Lab notebook: an antibody Fv against a HypC-family hydrogenase chaperone

The target is a HypC/HybG/HupF family hydrogenase formation chaperone from Planctomycetota, and the sequence used may be one domain of it. Proteins of this family help assemble the metal centre of [NiFe] hydrogenases.

Target: MCLAIPGRVVRWIERESPFCEAEIQFFEVYRKCNMSCVPEAEEGDYVIVHAGVAISKVDTAIAEQLLIEISSSDVWDELHGSEA

Starting antibody Fv: VH: DVQLQESGPSLVKPSQTLSLTCSVTGDSVSNFGWSWIRKFPGNRLEYMGYVYFLGIPYYNPSLKSRISITRDTSKNQYYLDLNSVTTEDTATYYCANSNFEYWGQGTLVTVSA VL: DIVLTQSPATLSVTPGNSVSLSCRASQSVDDELHWYQQKSHESPRLLIKYASEKMSGIPSRFSGSGSGTDFTLSINSVETEDFGMYFCQQSDKIPKTFGGGTKLEIK

Folding the sequences together gives this model.
């Protein structure tokens, strides 16, 4: 089951519609994600990503708290493939 | 720009702990993630792990019982400790940022009796 | 772990000629395949990320292509400074893994 997780916008690849895309960092992993739902996001902002799509911005303090919680949970194990 | 430099001993005896330091300039170790990679004789590269913001680590499962990656934000450094080394741990050790865009120069560590 | 198989292991070329280096993944890594150059006594240098995105400052003679399991690094009109080791690396599956490298040497 894919869970929505916060990621940090590292750089924009394409800001022009309809190919809106940015490189997003999830811990040590980087993924290219669709940004059409968050065209206002800037590099350094946090976004919630689900299924390769950034669906909303999230406040930095909230995102960091979520990442701390994830790092101590079963979701961390799923992200890093350490589940049995 | 960002610069990384490895330091530590070049020779370690079997069963001891290999300890290395990476000094970072041009960015803070509090930001993003910082990695260790090693290159064995014969040009095989292995990703060892990283430390992320707030000191959250991840370790390659192949090493997870022996490896520790930590940081010291006041010195802007992060560290590798590899326990119980054998001659198979002889390699050039690199520090790098988490997307491997910036690398240190590498330091050769030989494990020999 | 994802195994990346690079071929050939050694490629001898006369400067001015063009070459292609192959990297094949044991399972799909989508476009999460990156290329590095490493010259003697230097650290790896990132050339191309995401299969085809050339890094700033990399000469136009370098290009990358492929997706899924088969990837190619192309060097048009090889220059003497291009000789050295070339590695591919995947970041789609954890842990990140590297290919065994291709040595590009003068013929």
């Amino acid at each position: 089951m894919c869970l929505a997780i916060p990621g940090r916008v590292v750089r924009w690849i394409e800001r022009e519609s309809p190919f809106c895309e940015a490189e997003i960092q999830f811990f040590e992993v980087y993924r290219k994600c669709n940004m059409s739902c968050v065209p206002e996001a800037e590099e350094g902002d946090y976004v919630i990503v689900h299924a390769g799509v950034a669906i909303s911005k999230v406040d930095t303090a909230i995102a960091e708290q979520l990442l701390i919680e994830i790092s101590s949970s079963d979701v961390w194990d799923e992200l890093h493939g350490s589940e049995a | 720009d960002v610069q990384l430099q490895e330091s530590g001993p070049s020779l370690v005896k079997p069963s001891q702990t290999l300890s290395l330091t990476c000094s970072v300039t041009g960015d803070s170790v509090s930001n993003f993630g910082w990695s260790w990679i090693r290159k064995f004789p014969g040009n095989r590269l292995e990703y060892m792990g990283y430390v992320y913001f707030l000191g959250i680590p991840y370790y390659n499962p192949s090493l997870k019982s022996r490896i520790s990656i930590t940081r010291d934000t006041s010195k802007n450094q992060y560290y590798l400790d590899l326990n119980s080394v054998t001659t198979e741990d002889t390699a050039t050790y690199y520090c790098a940022n988490s997307n491997f865009e910036y690398w240190g120069q590498g330091t050769l560590v030989t494990v020999s009796a | 772990d994802i195994v990346l198989t690079q071929s050939p292991a050694t490629l001898s070329v006369t400067p001015g000629n063009s070459v292609s280096l192959s990297c094949r993944a044991s399972q799909s890594v989508d476009d999460e395949l990156h290329w590095y150059q490493q010259k003697s006594h230097e650290s790896p240098r990132l050339l191309i990320k995401y299969a085809s995105e050339k890094m700033s400052g990399i000469p136009s003679r370098f290009s990358g292509s492929g997706s899924g399991t088969d990837f190619t690094l192309s060097i048009n009109s090889v220059e003497t400074e291009d000789f050295g080791m070339y590695f591919c690396q995947q970041s789609d599956k954890i842990p990140k893994t590297f290919g065994g490298g291709t040595k590009l040497e003068i013929k």

All structures here are models, and whether a mutation helps, hurts or leaves binding alone is likewise judged by computation, not at the bench. Residues are numbered sequentially along each chain.

In the starting model, the heavy chain covers the target's F27–E28 loop and the helices beside it. Heavy-chain Y47, Y50 and Y52 lie over the loop, F53 and L54 reach E64, L67 and I68, and I56 rests against S71 and W76. Heavy-chain S98 and N99 meet target Y30. The light chain faces a more charged strand: D31 pairs with target K32, E32 with R31, and E53 with R11, while K49 and Y50 engage E23. Light-chain I94 sits against V29 and H80, and K96 against E28. This design is the first parent.

1. Carrying N99M in the heavy chain, the binder is predicted to bind about as well as the parent, which stays. Asparagine 99, in CDR-H3, lies against target Y30. Methionine keeps that contact and also reaches E23. The contacts do not explain why this extra packing brings no predicted benefit.

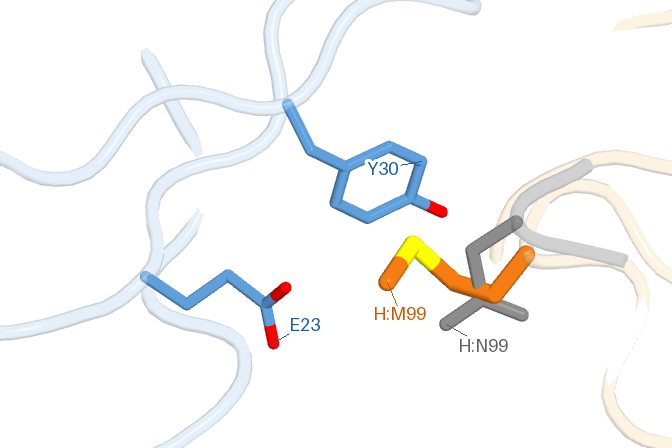
Close-up of heavy-chain N99M, with the old side chain in gray, the new one in orange and target residues E23 and Y30 in blue. In every panel, a dashed line is a polar contact in that particular model; the description keeps to bonds found in a majority of the models.

2. It is the heavy-chain Y52E variant whose binding is assessed here, and that binding is predicted to be weaker than the parent's, so the parent stays. Tyrosine 52, in CDR-H2, packs against target F27. The model places no reliable contact for the glutamate. A likely reason is that a charged, non-aromatic side chain is a poor neighbor for a phenylalanine.

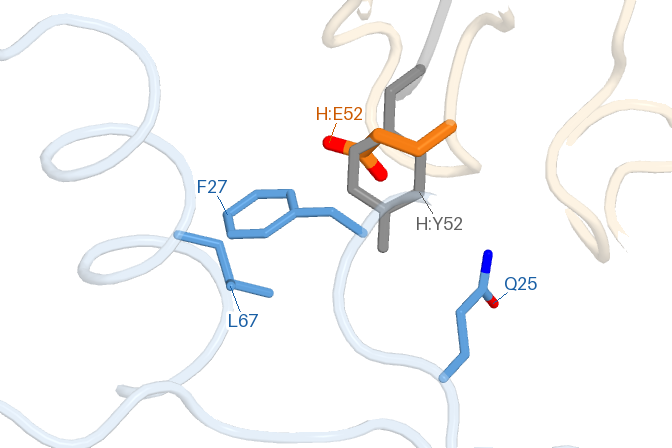
Close-up of heavy-chain Y52E with target residues Q25, F27 and L67.

3. Re: I94D in the light chain, the mutant is predicted to bind the target more loosely, and the parent is kept. Isoleucine 94, in CDR-L3, packs on target V29 and H80. No dependable placement emerges for the aspartate. Presumably its negative charge suits neither the greasy V29 nor the nearby acidic E28.

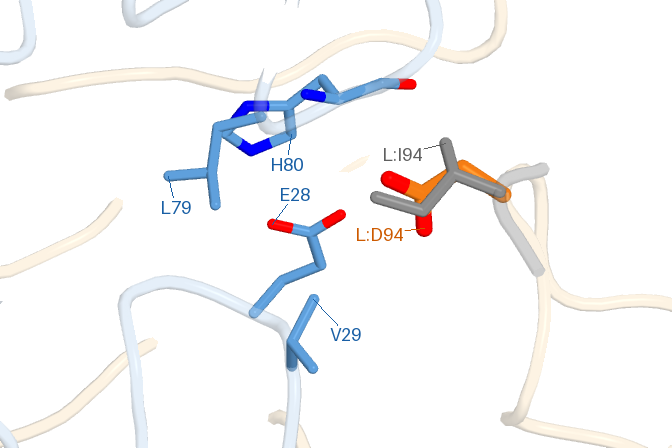
Close-up of light-chain I94D with target residues E28, V29, L79 and H80.

4. There is reason to expect that heavy-chain Y52F makes binding neither stronger nor weaker, at least by prediction; the parent remains. Phenylalanine 52 still packs on target F27, as the tyrosine does. Two light-chain contacts, E32 on R31 and K96 on E28, drop out of the model. The inference is that the aromatic ring matters here and the hydroxyl matters little.

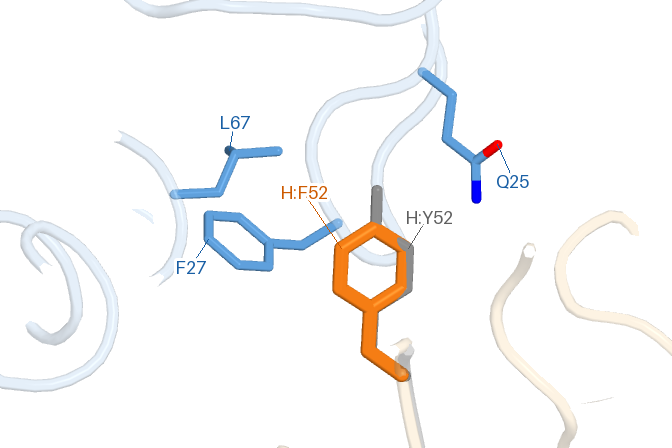
Close-up of heavy-chain Y52F with target residues Q25, F27 and L67.

5. Binding to the target under light-chain I94R is predicted to be preserved, and the parent stays in place. The isoleucine's packing on V29 and H80 gives way to a salt bridge with target E28 and packing on W76. Heavy-chain Y47 loses its contacts with E28. The new charge pairing probably offsets the lost packing.

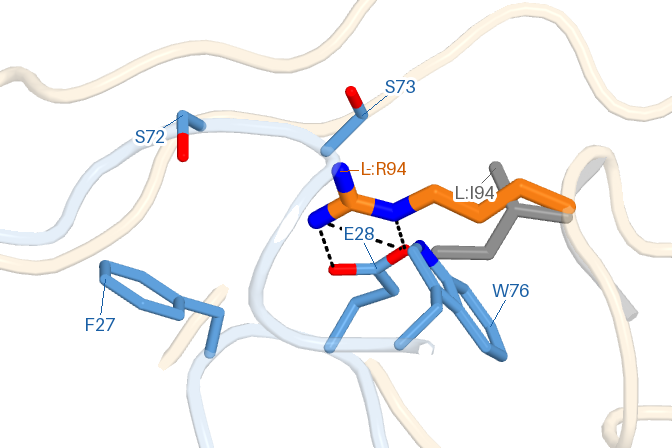
Close-up of light-chain I94R, with the old binder laid onto the new pose and target residues F27, E28, S72, S73 and W76 shown.

6. Carrying heavy-chain Y58K plus light-chain K96L, the binder is predicted to bind better than the parent, and this mutant becomes the new parent. Tyrosine 58, in CDR-H2, packs on target H80; lysine 58 instead lies loosely near S71, S73, W76 and D77. In CDR-L3, lysine 96 hydrogen-bonds to the backbone of E28 and packs on it, while leucine keeps only the packing. A lysine near acidic D77 is plausible chemistry, but the two mutations are not separated.

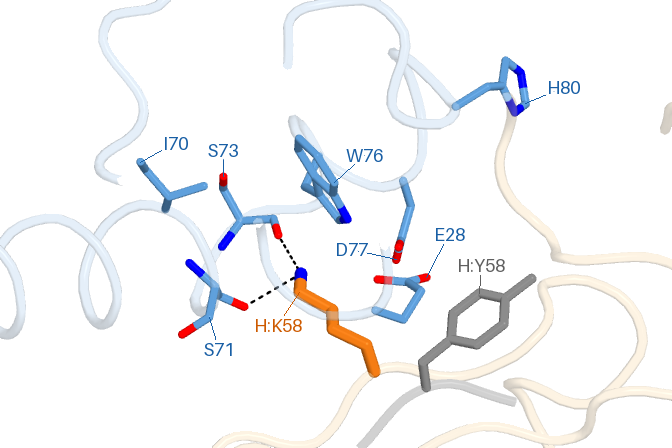
Close-up of heavy-chain Y58K with target residues E28, I70, S71, S73, W76, D77 and H80.

7. It is the heavy-chain F32V + Y50D + K58L + S98N variant whose binding is assessed here, and that binding is predicted to be far weaker than the parent's; the parent stays. In the parent, F32 packs on target R8 and V10, Y50 on F27 and E28, and S98 bonds to Y30, with K58 loosely placed near W76 and D77. None of the replacements has a trustworthy pose. Aspartate 50 would bring negative charge toward E28, a possible cause, though blame cannot be assigned among the four.

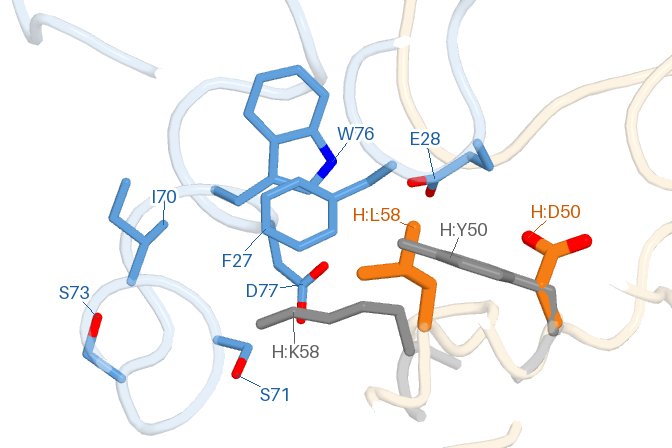
Close-up of heavy-chain K58L and Y50D, with the variant laid onto the earlier design's pose and target residues F27, E28, I70, S71, S73, W76 and D77 shown.

8. Re: D31E plus K93S in the light chain, the mutant is predicted to bind the target more loosely, and the parent is kept. Aspartate 31 forms a salt bridge with target K32, and lysine 93 packs on H80. Neither new side chain is placed with confidence. Serine is much shorter than lysine and may not cover H80, but the pair is tested only together.

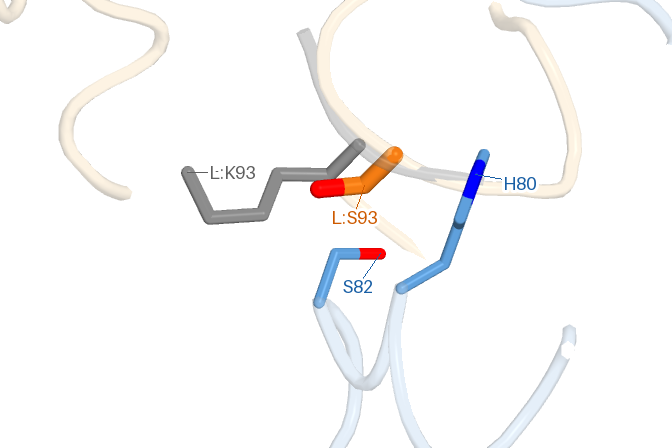
Close-up of light-chain K93S with target residues H80 and S82.

9. There is reason to expect that heavy-chain F53Y + I56Y with light-chain E32H + D92T makes binding much weaker, again by prediction; the parent remains. Heavy-chain F53 packs on target R8, Y46 and E64, and I56 on I68 and S71. Light-chain E32 and D92 both form salt bridges with R31. The modelled contacts of all four replacements are unreliable. Removing both acids facing R31 at once may be costly, though no single mutation is isolated.

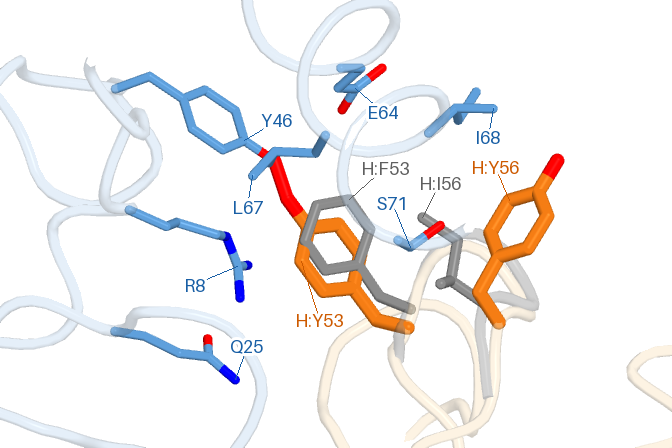
Close-up of heavy-chain F53Y and I56Y with target residues R8, Q25, Y46, E64, L67, I68 and S71.

10. Binding to the target under light-chain E53Q is predicted to be impaired, so the parent stays. Glutamate 53, in CDR-L2, forms a salt bridge with target R11. Glutamine sits only loosely near I13, E21 and K32. The size barely changes, so the lost negative charge is the likely reason.

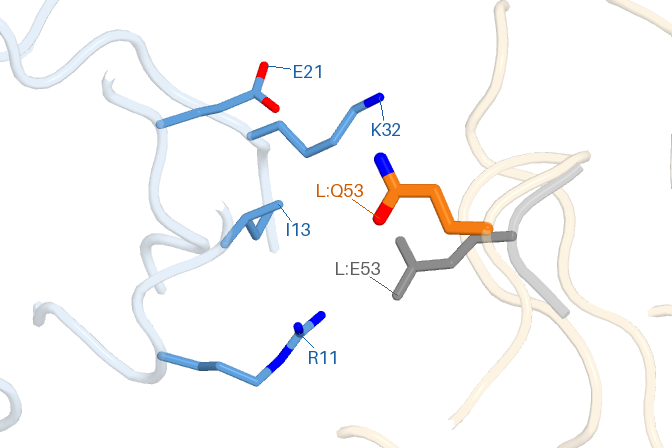
Close-up of light-chain E53Q with target residues R11, I13, E21 and K32.

11. Carrying light-chain E32Q plus E53D, the binder is predicted to bind better than the parent, and it takes over as parent. Glutamine 32 gives up the salt bridge with target R31 but still packs on it. Aspartate 53 pairs with K32, where glutamate 53 paired with R11. Keeping an acid at position 53 plausibly helps on this basic patch, but the share of each mutation is unknown.

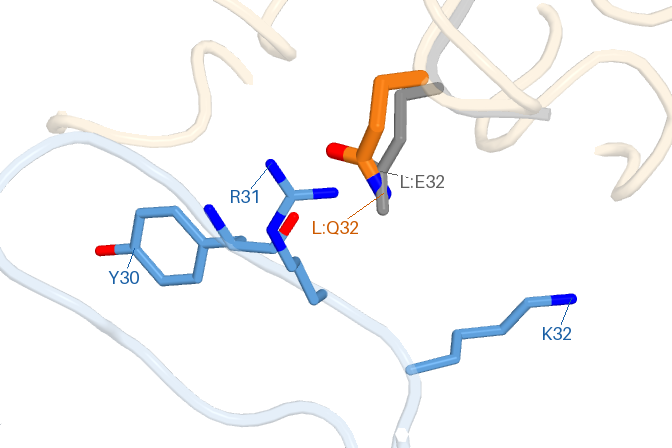
Close-up of light-chain E32Q with target residues Y30, R31 and K32.

12. It is the light-chain D92E variant whose binding is assessed here, and that binding is predicted to be far stronger than the parent's, making this the new parent. Both acids form a salt bridge with target R31, and the residue's backbone hydrogen-bonds to R31 in both models. Light-chain Y50 gains a side-chain hydrogen bond to the backbone of Y30 and packing on R31. Glutamate's extra length may suit R31 better, yet the contacts do not fully explain so large an effect.

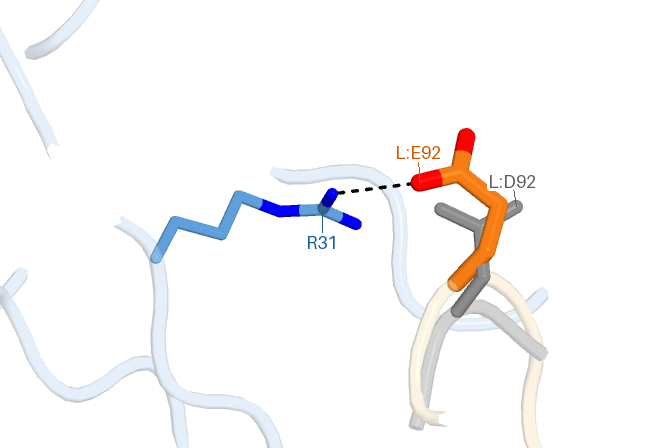
Close-up of light-chain D92E with target residue R31.

13. Re: F32D + Y50F + I56F + N99A in the heavy chain, the mutant is predicted to bind the target more tightly and becomes the parent. Phenylalanine 56 packs on target F27, L67, I68 and S71, where isoleucine touches only I68 and S71. Phenylalanine 50 keeps its packing on F27 and E28 but loses a hydrogen bond to the backbone of E28. Aspartate 32 sits loosely by Y30, and alanine 99 still packs on Y30. The broader greasy contact at 56 is a reasonable explanation, not an isolated one.

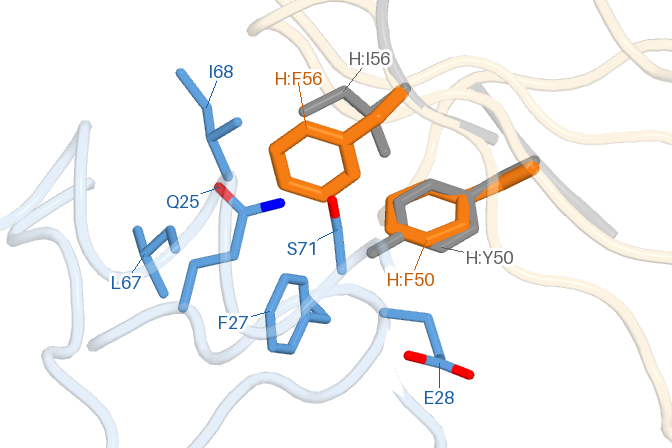
Close-up of heavy-chain I56F and Y50F with target residues Q25, F27, E28, L67, I68 and S71.

14. There is reason to expect that heavy-chain F56H + A99V with light-chain S91Y + E92Q makes binding much weaker, as predicted; the parent remains. Phenylalanine 56 gives up its place against F27, L67 and I68, and glutamate 92 its salt bridge with R31. Alanine 99 packs on Y30, and serine 91 lies loosely near V29 and Y30. No replacement settles into a credible pose. Losing the charge at 92 could contribute, but the four are not separated.

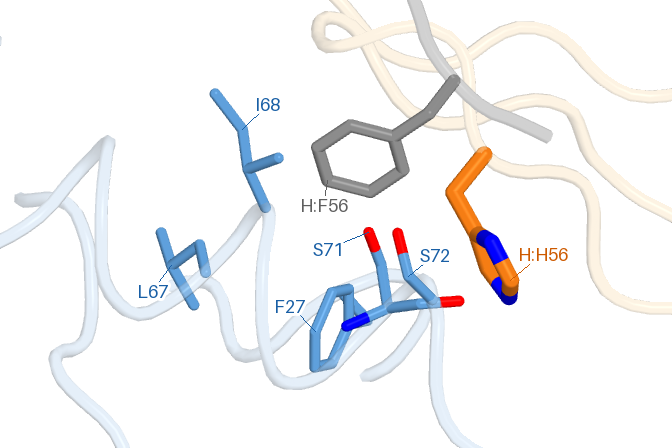
Close-up of heavy-chain F56H with target residues F27, L67, I68, S71 and S72.

15. Binding to the target under light-chain I94R is predicted to be impaired this time, and the parent stays. Isoleucine 94 now packs on target E28, W76, H80 and G81 and shares a backbone hydrogen bond with H80. Arginine pairs with E28 and bonds to the backbone of F26 and L79, but loses H80 and G81. The isoleucine has more contacts to lose here than in the starting design, which may be why the same mutation is no longer neutral.

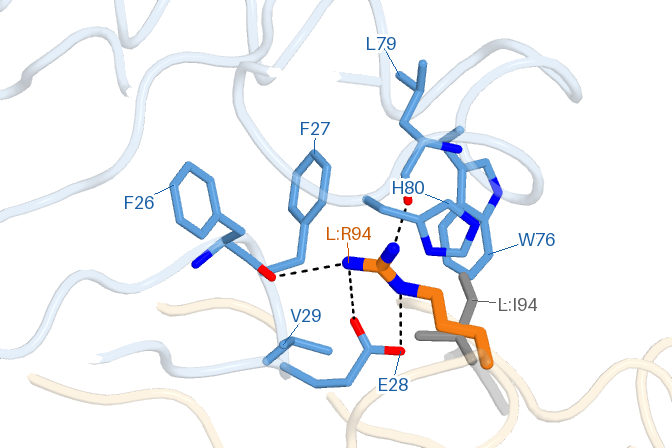
Close-up of light-chain I94R with target residues F26, F27, E28, V29, W76, L79 and H80.

The overall best is the mutant from paragraph 13, predicted to bind far better than the starting design. It carries heavy-chain F32D, Y50F, I56F, Y58K and N99A, and light-chain E32Q, E53D, D92E and K96L.

Final design: VH: DVQLQESGPSLVKPSQTLSLTCSVTGDSVSNDGWSWIRKFPGNRLEYMGFVYFLGFPKYNPSLKSRISITRDTSKNQYYLDLNSVTTEDTATYYCANSAFEYWGQGTLVTVSA VL: DIVLTQSPATLSVTPGNSVSLSCRASQSVDDQLHWYQQKSHESPRLLIKYASDKMSGIPSRFSGSGSGTDFTLSINSVETEDFGMYFCQQSEKIPLTFGGGTKLEIK

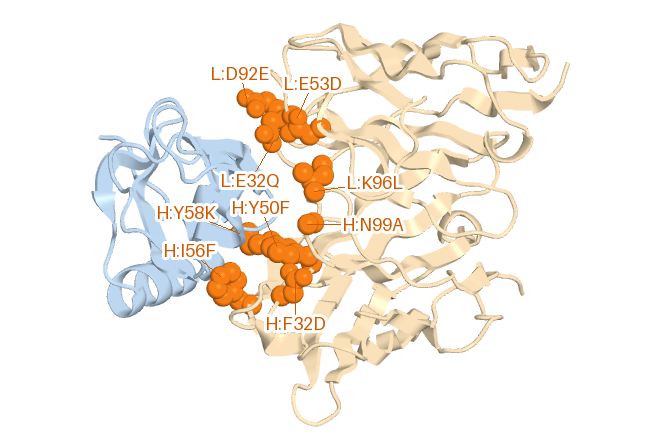
The whole final complex, with the target in pale blue, the binder in pale orange and the side chains that differ from the start as orange spheres.

What this target wants from a binder, as far as the predictions go, is a greasy, aromatic heavy-chain surface beside an acidic light-chain one. Around target F27, L67 and I68, they favor an aromatic side chain at heavy-chain 52, where phenylalanine matches tyrosine and glutamate does worse. Phenylalanine at 50 and 56 belongs to an improved combination, while aspartate at 50, and tyrosine or histidine at 56, appear only in combinations that fail badly. Lysine at 58 and light-chain leucine at 96 arrive together, so their merits remain shared.

Opposite the basic R31 and K32, the predictions favor acids in the light chain. Glutamate at 92 is the clearest single gain. At 53 the neutral glutamine does worse, and aspartate is part of an improved pair. Position 32 tolerates glutamine in that same pair, so not every acid there is essential. At light-chain 94, isoleucine is the safest choice: aspartate weakens predicted binding, and arginine is neutral at first but harmful in the final setting. The things to avoid are negative charge beside F27 and E28, and loss of the acids that face the basic strand.